Client: The target is a ribonuclease H1 N-terminal domain-containing protein from Clostridia.

Target sequence: MTKSKAKKWYAIKDGKGVKNKILTSWTECEKLVKGYPAIYKSFKSEEEAKQYLFQIKDTDIPEVRKIYKKGRECKEKRKSTTKPLNGVRIPNELYEIIEQKANRDNVKIEKLVIEALQMVFE

Starting minibinder sequence: SLLIVQAYLANRLEGPEDMSEDEVESRYDMLDDILYAANEMDDNEAKPKELKSFKKFVKKHHKKFKKLLKKKKAAN

Predicted starting complex, target first:
């Protein structure tokens, strides 16, 4: 007989079309929280899951949701206003130079590449 | 306030024992969204001290879960 993994309870305070729901299946929970600014947590016991739902104040939900929603909006804006430069390979020597400058200036490599392209083509 | 959101995240990210790859990915995706939000905030949306602390907290856990997700994927 195969030993089952430890059982988990997923407490969903606020999800996609649901509120104050407890599930034991990640597959079902995922459908209700992925791609949504959901408020949820997993627990080892049902009692802890019930306490989570009881202790989270409705007045705290808007603050948590606002940040998550802002993040989704920023990511969507990035997707709609930028294109990946797929398939671009950079010689190792040049990459090292860019990386060293990024570290010295405390910036991301992406910023340096964009700035360099802007200098050439804008 | 960001203090409320940080307290919520600290509670939700607690106890990552026995997480599946899907659960780790879900937490990573959430932290990624929040990190994007934090990086786009200005002084009108949050006090500088609170925002700096919040960004540090989010970056720490984002890196933690990114590493954990890589380990889970490598094991498969």
């Amino acid at each position: 007989m195969t030993k089952s993994k430890a059982k988990k309870w997923y407490a969903i305070k606020d999800g996609k079309g649901v509120k104050n729901k407890i599930l034991t299946s990640w597959t079902e929970c995922e459908k209700l929280v992925k791609g949504y600014p959901a408020i949820y947590k997993s627990f080892k016991s049902e009692e802890e899951a019930k306490q989570y739902l009881f202790q989270i104040k409705d007045t705290d939900i808007p603050e948590v949701r606002k940040i998550y929603k802002k993040g989704r909006e920023c990511k969507e804006k990035r997707k709609s206003t930028t294109k990946p430069l797929n398939g671009v390979r950079i010689p190792n020597e040049l990459y090292e130079i860019i990386e060293q400058k990024a570290n010295r200036d405390n910036v991301k490599i992406e910023k340096l590449v964009i700035e360099a392209l802007q200098m050439v083509f804008e | 306030s960001l203090l409320i959101v940080q307290a919520y995240l600290a509670n939700r990210l607690e106890g990552p024992e026995d997480m599946s790859e899907d659960e780790v990915e879900s937490r990573y995706d959430m932290l990624d969204d929040i990190l994007y939000a934090a990086n786009e905030m200005d002084d009108n949306e949050a006090k500088p001290k609170e925002l700096k602390s919040f960004k540090k907290f989010v970056k720490k856990h984002h890196k933690k879960f990114k590493k954990l997700l890589k380990k889970k994927k490598a094991a498969n």

Consultant: All the structures and binding effects we discuss are predictions, not measurements.

Client: The first trial changes the binder's Glu23 to Asp. What happens?

Consultant: Computed binding goes down sharply. Glu23, in the second helix, forms a salt bridge with the target's Lys8 and a hydrogen bond with its Tyr10. Aspartate keeps the charge but is one carbon shorter, so reach may be the problem. The variant has no reliable bound structure to confirm that, and the starting design remains the current lead.

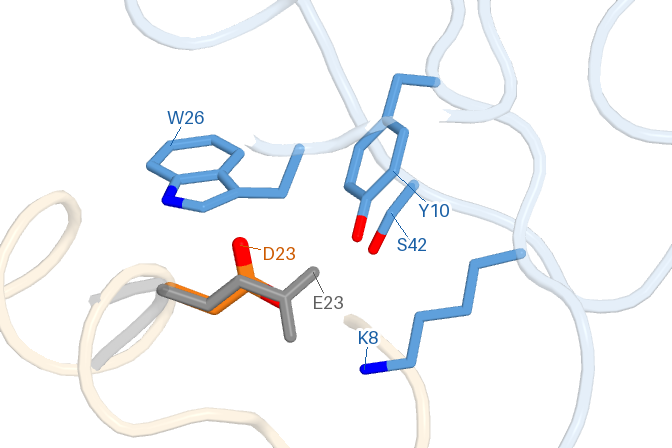
Binder Glu23 to Asp, overlaid on the earlier pose, with the old side chain gray, the new one orange, and target Lys8, Tyr10, Trp26 and Ser42 blue. Here and below, any dashes link polar atoms that lie close in one sampled model; the description keeps to bonds found in a majority of the models.

Client: What about the binder's Ile4 to Pro with Ala37 to Val?

Consultant: The pair is predicted to destabilize the complex greatly. Ile4, in the first helix, touches target Asp60, while Ala37, in the second, sits against target Ile67 and Lys70. Proline can disrupt a helix and branched valine might crowd its neighbours, but the new arrangement is uncertain and neither replacement can be singled out.

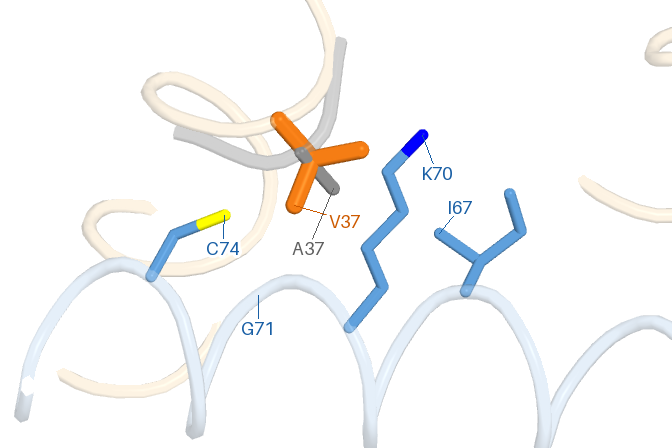
Binder Ala37 to Val, with target Ile67, Lys70, Gly71 and Cys74.

Client: And Asn11 to Ser with Glu23 to Gln in the binder?

Consultant: This is expected to be a much weaker binder. Asn11, in the first helix, hydrogen-bonds to target Lys41, which serine's shorter side chain may miss. Glutamine has glutamate's length but lacks the charge to pair with target Lys8. Either could matter, as the variant cannot be placed reliably.

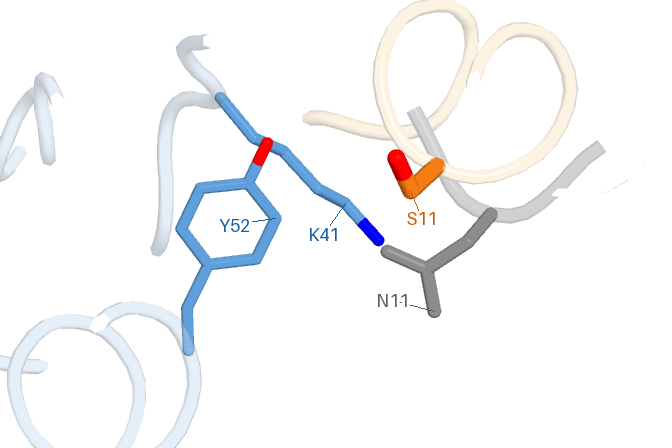
Binder Asn11 to Ser, overlaid on the earlier pose, with target Lys41 and Tyr52.

Client: How does the binder fare with Asp22 to Phe and Asp33 to Trp?

Consultant: The modelled interaction gets weaker. Both sit in the second helix. Asp22 touches target Trp26, close to the like charge of target Glu30, and Asp33 forms salt bridges with target Arg72 and Lys75. Losing those bridges may outweigh any relief from repulsion, though where the new rings settle is unclear.

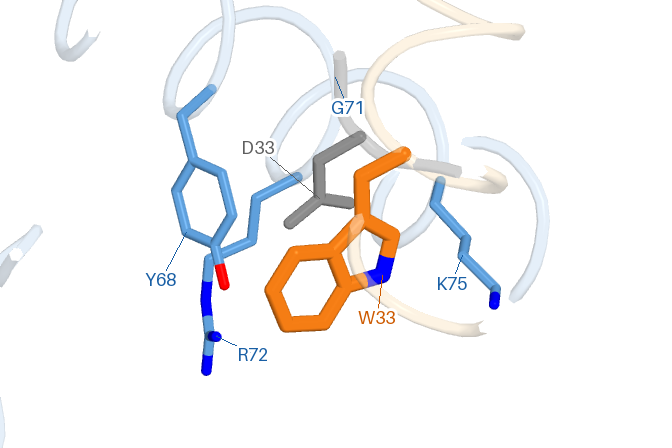
Binder Asp33 to Trp, with target Tyr68, Gly71, Arg72 and Lys75.

Client: What comes of the binder's Asp33 to Gln plus Glu45 to Tyr?

Consultant: Together they are expected to reduce affinity. Glu45, in a loop, pairs with target Lys70, so both replacements remove acids facing the target's positively charged helix. Lost attraction is a reasonable inference, without a dependable structure to support it.

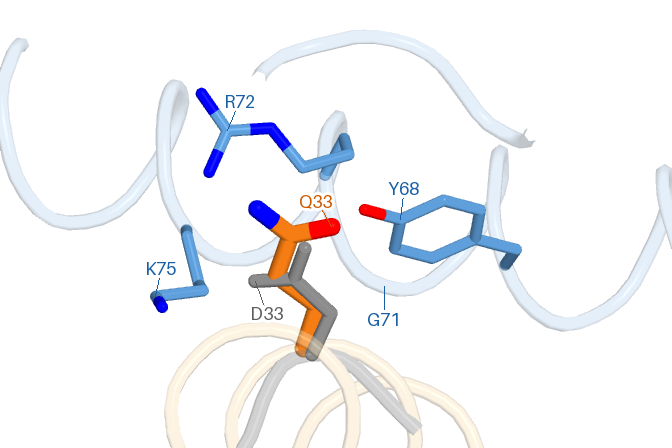
Binder Asp33 to Gln, overlaid on the earlier pose, with target Tyr68, Gly71, Arg72 and Lys75.

Client: Suppose the binder combines Glu23 to Asp with Asp32 to Glu?

Consultant: Computed binding goes far down. Asp32, in the second helix, forms a salt bridge with target Lys75. Glutamate could in principle preserve it, but the new contacts are unresolved. Shortening binder residue 23 is already very costly alone, which could account for this result.

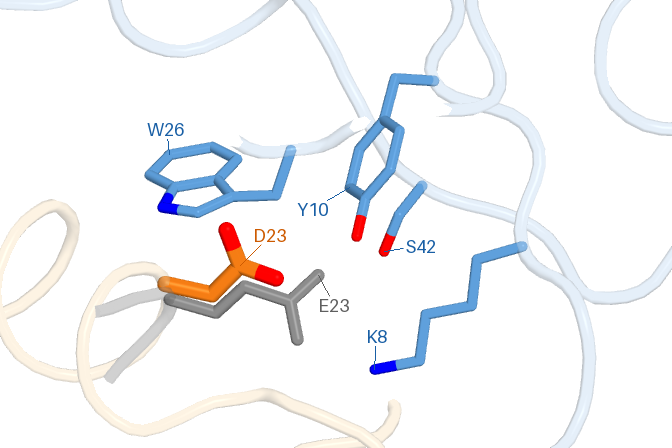
Binder Glu23 to Asp, overlaid on the earlier pose, with target Lys8, Tyr10, Trp26 and Ser42.

Client: And the binder's Glu23 to Phe with Glu45 to Asp?

Consultant: That is predicted to destabilize the complex. Phenylalanine cannot reproduce glutamate's polar bonds to target Lys8 and Tyr10, and the shorter Asp45 may struggle to reach target Lys70. Both are inferences, since no trustworthy bound arrangement emerges.

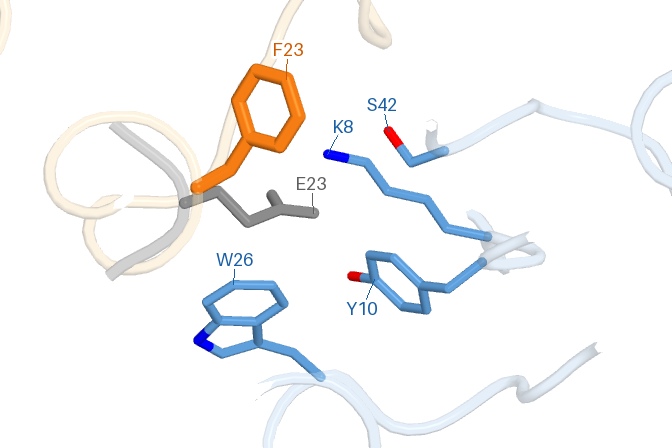
Binder Glu23 to Phe, overlaid on the earlier pose, with target Lys8, Tyr10, Trp26 and Ser42.

Client: What does the binder's Asp32 to Trp do alone?

Consultant: It makes the modelled interaction weaker. The ring's position is uncertain, but neutral tryptophan cannot keep the salt bridge to target Lys75. Lost charge, added bulk or both may be responsible.

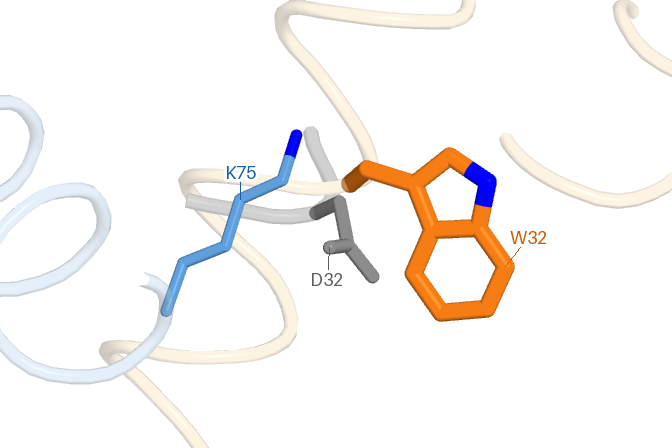
Binder Asp32 to Trp, with target Lys75.

Client: How about Glu23 to Phe with Glu40 to Ser in the binder?

Consultant: Expect a weaker binder. Besides removing the acid facing target Lys8, this shortens a second-helix residue that rests against target Cys74. The new geometry is unreliable, so contacts cannot explain why the Phe23 variants suffer less than those with Asp23 or Gln23.

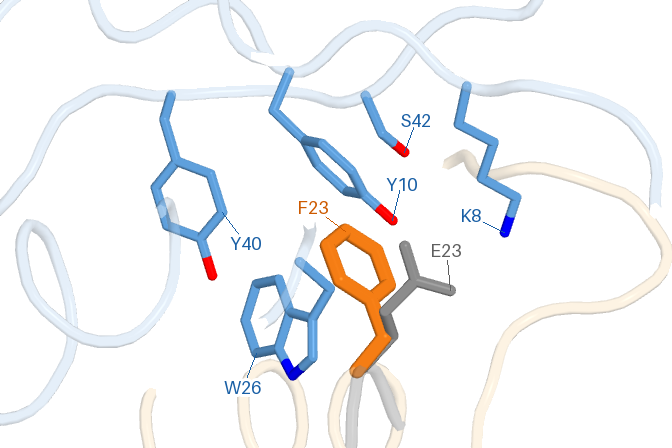
Binder Glu23 to Phe, overlaid on the earlier pose, with target Lys8, Tyr10, Trp26, Tyr40 and Ser42.

Client: What about the binder's Ser20 to Asp with Asp29 to Glu?

Consultant: Computed binding goes up, and this becomes the current lead. Ser20, in the loop before the second helix, has no lasting contact, whereas Asp20 forms salt bridges with target Lys5 and Lys8. In that helix, Asp29 only grazes target Lys75 and Glu29 has no steady partner. Binder Glu23 also gains a hydrogen bond to target Ser42. An added acid beside the lysines is the likelier cause, but the trial does not isolate it.

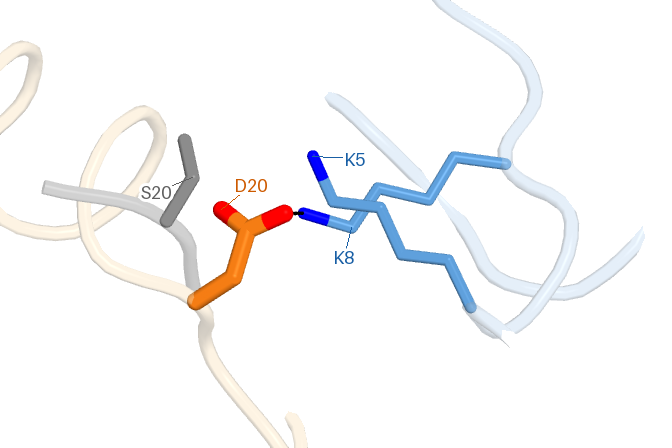
Binder Ser20 to Asp, with target Lys5 and Lys8.

Client: From there, what does the binder's Asp22 to Gly do?

Consultant: It is expected to enhance affinity, and it joins the current lead. Asp22 lies against target Trp26, which glycine merely brushes. Elsewhere, binder Ile4 meets target Glu63, and binder Arg12 gains hydrogen bonds to the target backbone at Val33 and Tyr36. Some bonds disappear, including the bridge from binder Asp20 to target Lys8. Removing the side chain may let the binder settle differently, but these mixed changes give no clear explanation.

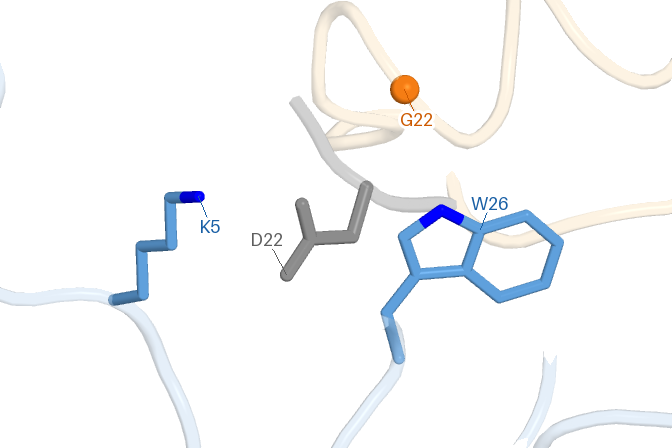
Binder Asp22 to Gly, with target Lys5 and Trp26.

Client: And the binder's Ala37 to Tyr?

Consultant: The modelled interaction gets much weaker. In the current lead, alanine touches target Lys70; tyrosine touches target Ile67 too. However, the binder's first helix rearranges its contacts, with Ile4 leaving target Glu63 and Tyr8 losing its hydrogen bond to the backbone of target Ala38. A larger side chain here may displace the binder, which would also fit the valine trial.

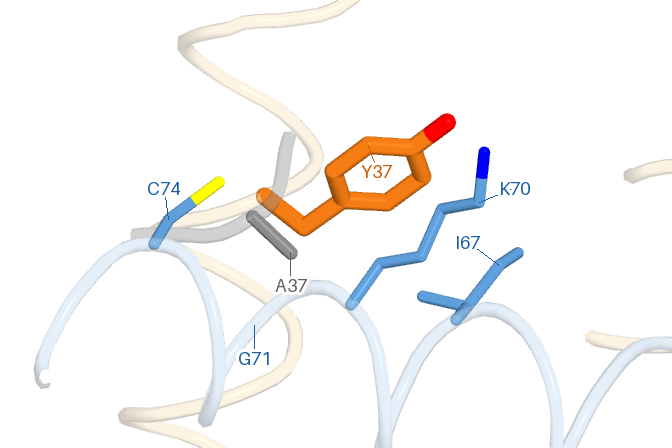
Binder Ala37 to Tyr, with target Ile67, Lys70, Gly71 and Cys74.

Client: How does the binder fare with Ser1 to Lys and Ile34 to Phe?

Consultant: Computed binding goes down steeply. At the chain's start, Ser1 hydrogen-bonds through its backbone to target Glu63, which Lys1 hardly reaches. In the second helix, Ile34 rests on target Ile67, and phenylalanine adds target Tyr68. Meanwhile, binder Ile4 and Tyr8 lose contact with target Glu63 and Ile39, respectively. The ring may shift the helices, though its effect cannot be separated from the lysine's.

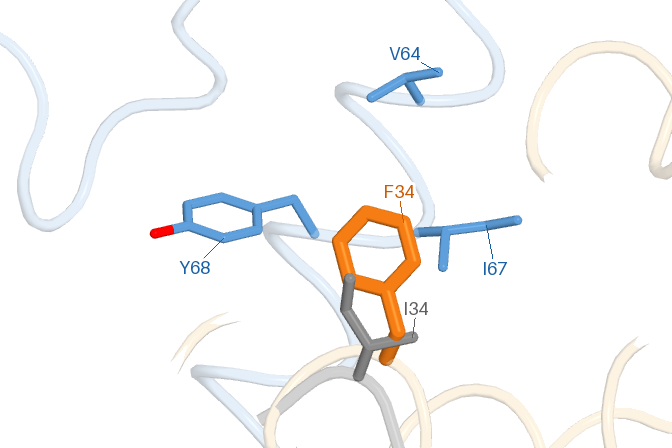
Binder Ile34 to Phe, with target Val64, Ile67 and Tyr68.

Client: What comes of the binder's Asn11 to Gln plus Ser26 to Asn?

Consultant: They are predicted to stabilize the complex, and both enter the current lead. Asn11 by now only skims target Lys41 and Tyr52, and Gln11 makes no persistent contact. Ser26, in the second helix, touches target Trp26; asparagine keeps that contact while also leaning on target Tyr40 and hydrogen-bonding to it. Binder Tyr8 gains a hydrogen bond to the backbone of target Pro37, while binder Arg12 exchanges earlier contacts for target Ile39. The longer amide at 26 plausibly suits this aromatic, partly polar patch, although the credit belongs to the pair.

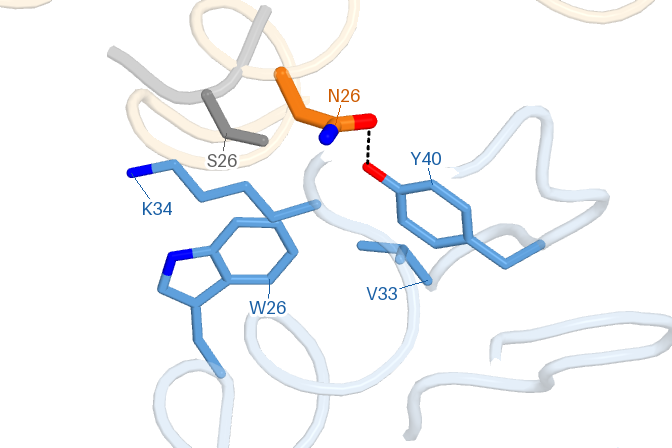
Binder Ser26 to Asn, with target Trp26, Val33, Lys34 and Tyr40.

Client: Suppose the binder takes Arg12 to Lys and His62 to Lys?

Consultant: It is expected to be a far weaker binder. Arg12, in the first helix, lies against target Ile39; lysine instead touches target Tyr40 and hydrogen-bonds to target Tyr68. Position 62, in the third helix, has no steady target contact either way. New salt bridges appear elsewhere, but binder Tyr8 and Arg27 lose hydrogen bonds to the target backbone. Arginine's shape may matter beyond its charge, though an indirect effect of Lys62 remains possible.

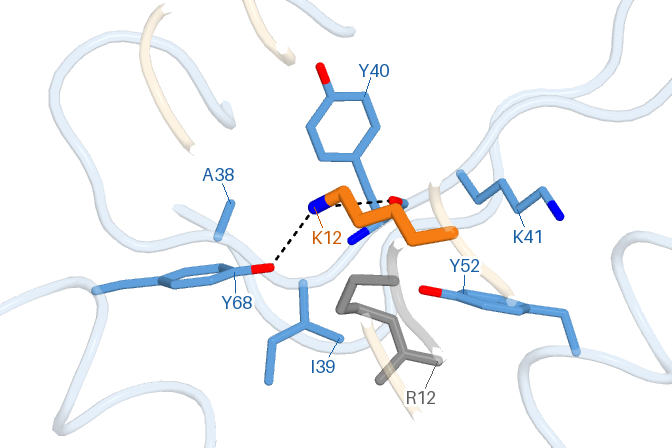
Binder Arg12 to Lys, with target Ala38, Ile39, Tyr40, Lys41, Tyr52 and Tyr68.

Client: What about the binder's Glu23 to Asp with Lys47 to Asp?

Consultant: They are expected to reduce affinity greatly. Glu23 pairs with target Lys8, hydrogen-bonds to target Ser42 and touches target Tyr10 and Trp26. Of these, Asp23 retains only Trp26, and it bonds to target Tyr40 while binder Asn26 and Arg27 lose contacts there. Loop position 47 has no stable partner before or after. This supports the idea that position 23 needs glutamate's reach.

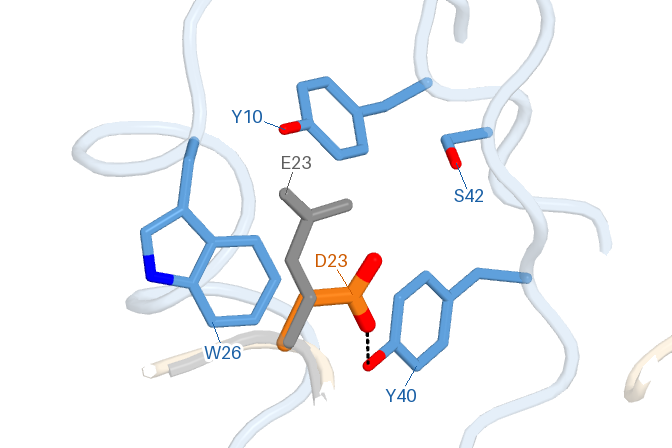
Binder Glu23 to Asp, with the old binder overlaid on the new pose, beside target Tyr10, Trp26, Tyr40 and Ser42.

Client: And the binder's Val5 to Tyr?

Consultant: The modelled interaction gets far weaker. Val5, in the first helix, nestles against target Glu63, Val64 and Ile67. Tyrosine swaps Glu63 for target Pro62, and binder Tyr8 loses its hydrogen bonds to the target backbone at Pro37 and Ala38. The ring seems too large to fit without disturbing its neighbours.

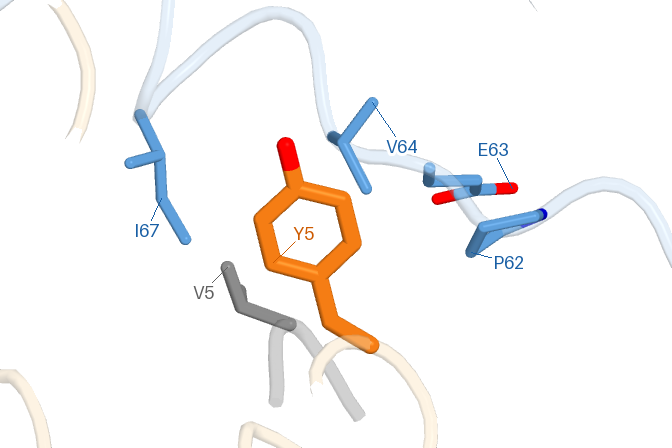
Binder Val5 to Tyr, with target Pro62, Glu63, Val64 and Ile67.

Client: Which design is best overall?

Consultant: The current lead, carrying Asn11 to Gln, Ser20 to Asp, Asp22 to Gly, Ser26 to Asn and Asp29 to Glu. It is expected to be a much stronger binder than the starting design, and its interface is predicted with confidence.

Final sequence: SLLIVQAYLAQRLEGPEDMDEGEVENRYEMLDDILYAANEMDDNEAKPKELKSFKKFVKKHHKKFKKLLKKKKAAN

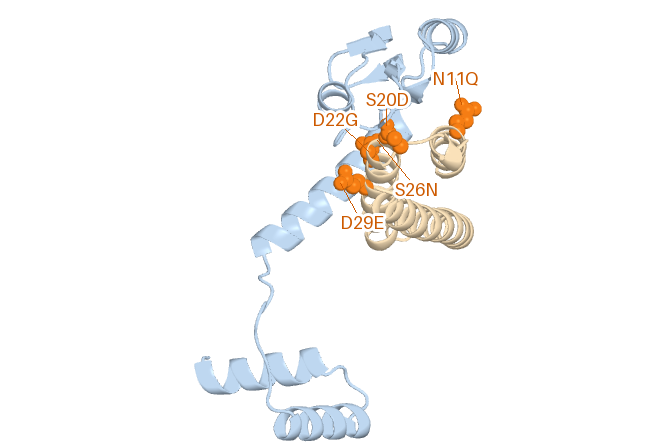
The whole final complex, with the target pale blue, the binder pale orange and side chains that differ from the start as orange spheres.

Client: So what does this target want from a binder?

Consultant: The predictions favor acids facing its basic patches. Binder Asp20 and Glu23 meet target Lys8, and every variant replacing Glu23 fares worse. Binder Asp32, Asp33 and Glu45 face the target helix bearing Lys70, Arg72 and Lys75.

Around target Ile67, they favor the binder's nonpolar Val5, Ile34 and small Ala37. Binder Tyr8 combines ring packing with hydrogen bonds to the target backbone, Arg12 lies along target Ile39, and the polar Asn26 and Arg27 bond to target Tyr40. Beside target Trp26, glycine is preferred to aspartate at binder position 22.

The predictions argue against shortening Glu23, neutralizing the salt-bridging acids, or putting aromatic rings at binder positions 5, 37 and probably 34. Proline at 4 and lysine at 12 are also suspect, though each appears only in a pair. A bigger side chain can add a local contact yet lower computed binding, so the fit of the whole interface matters most.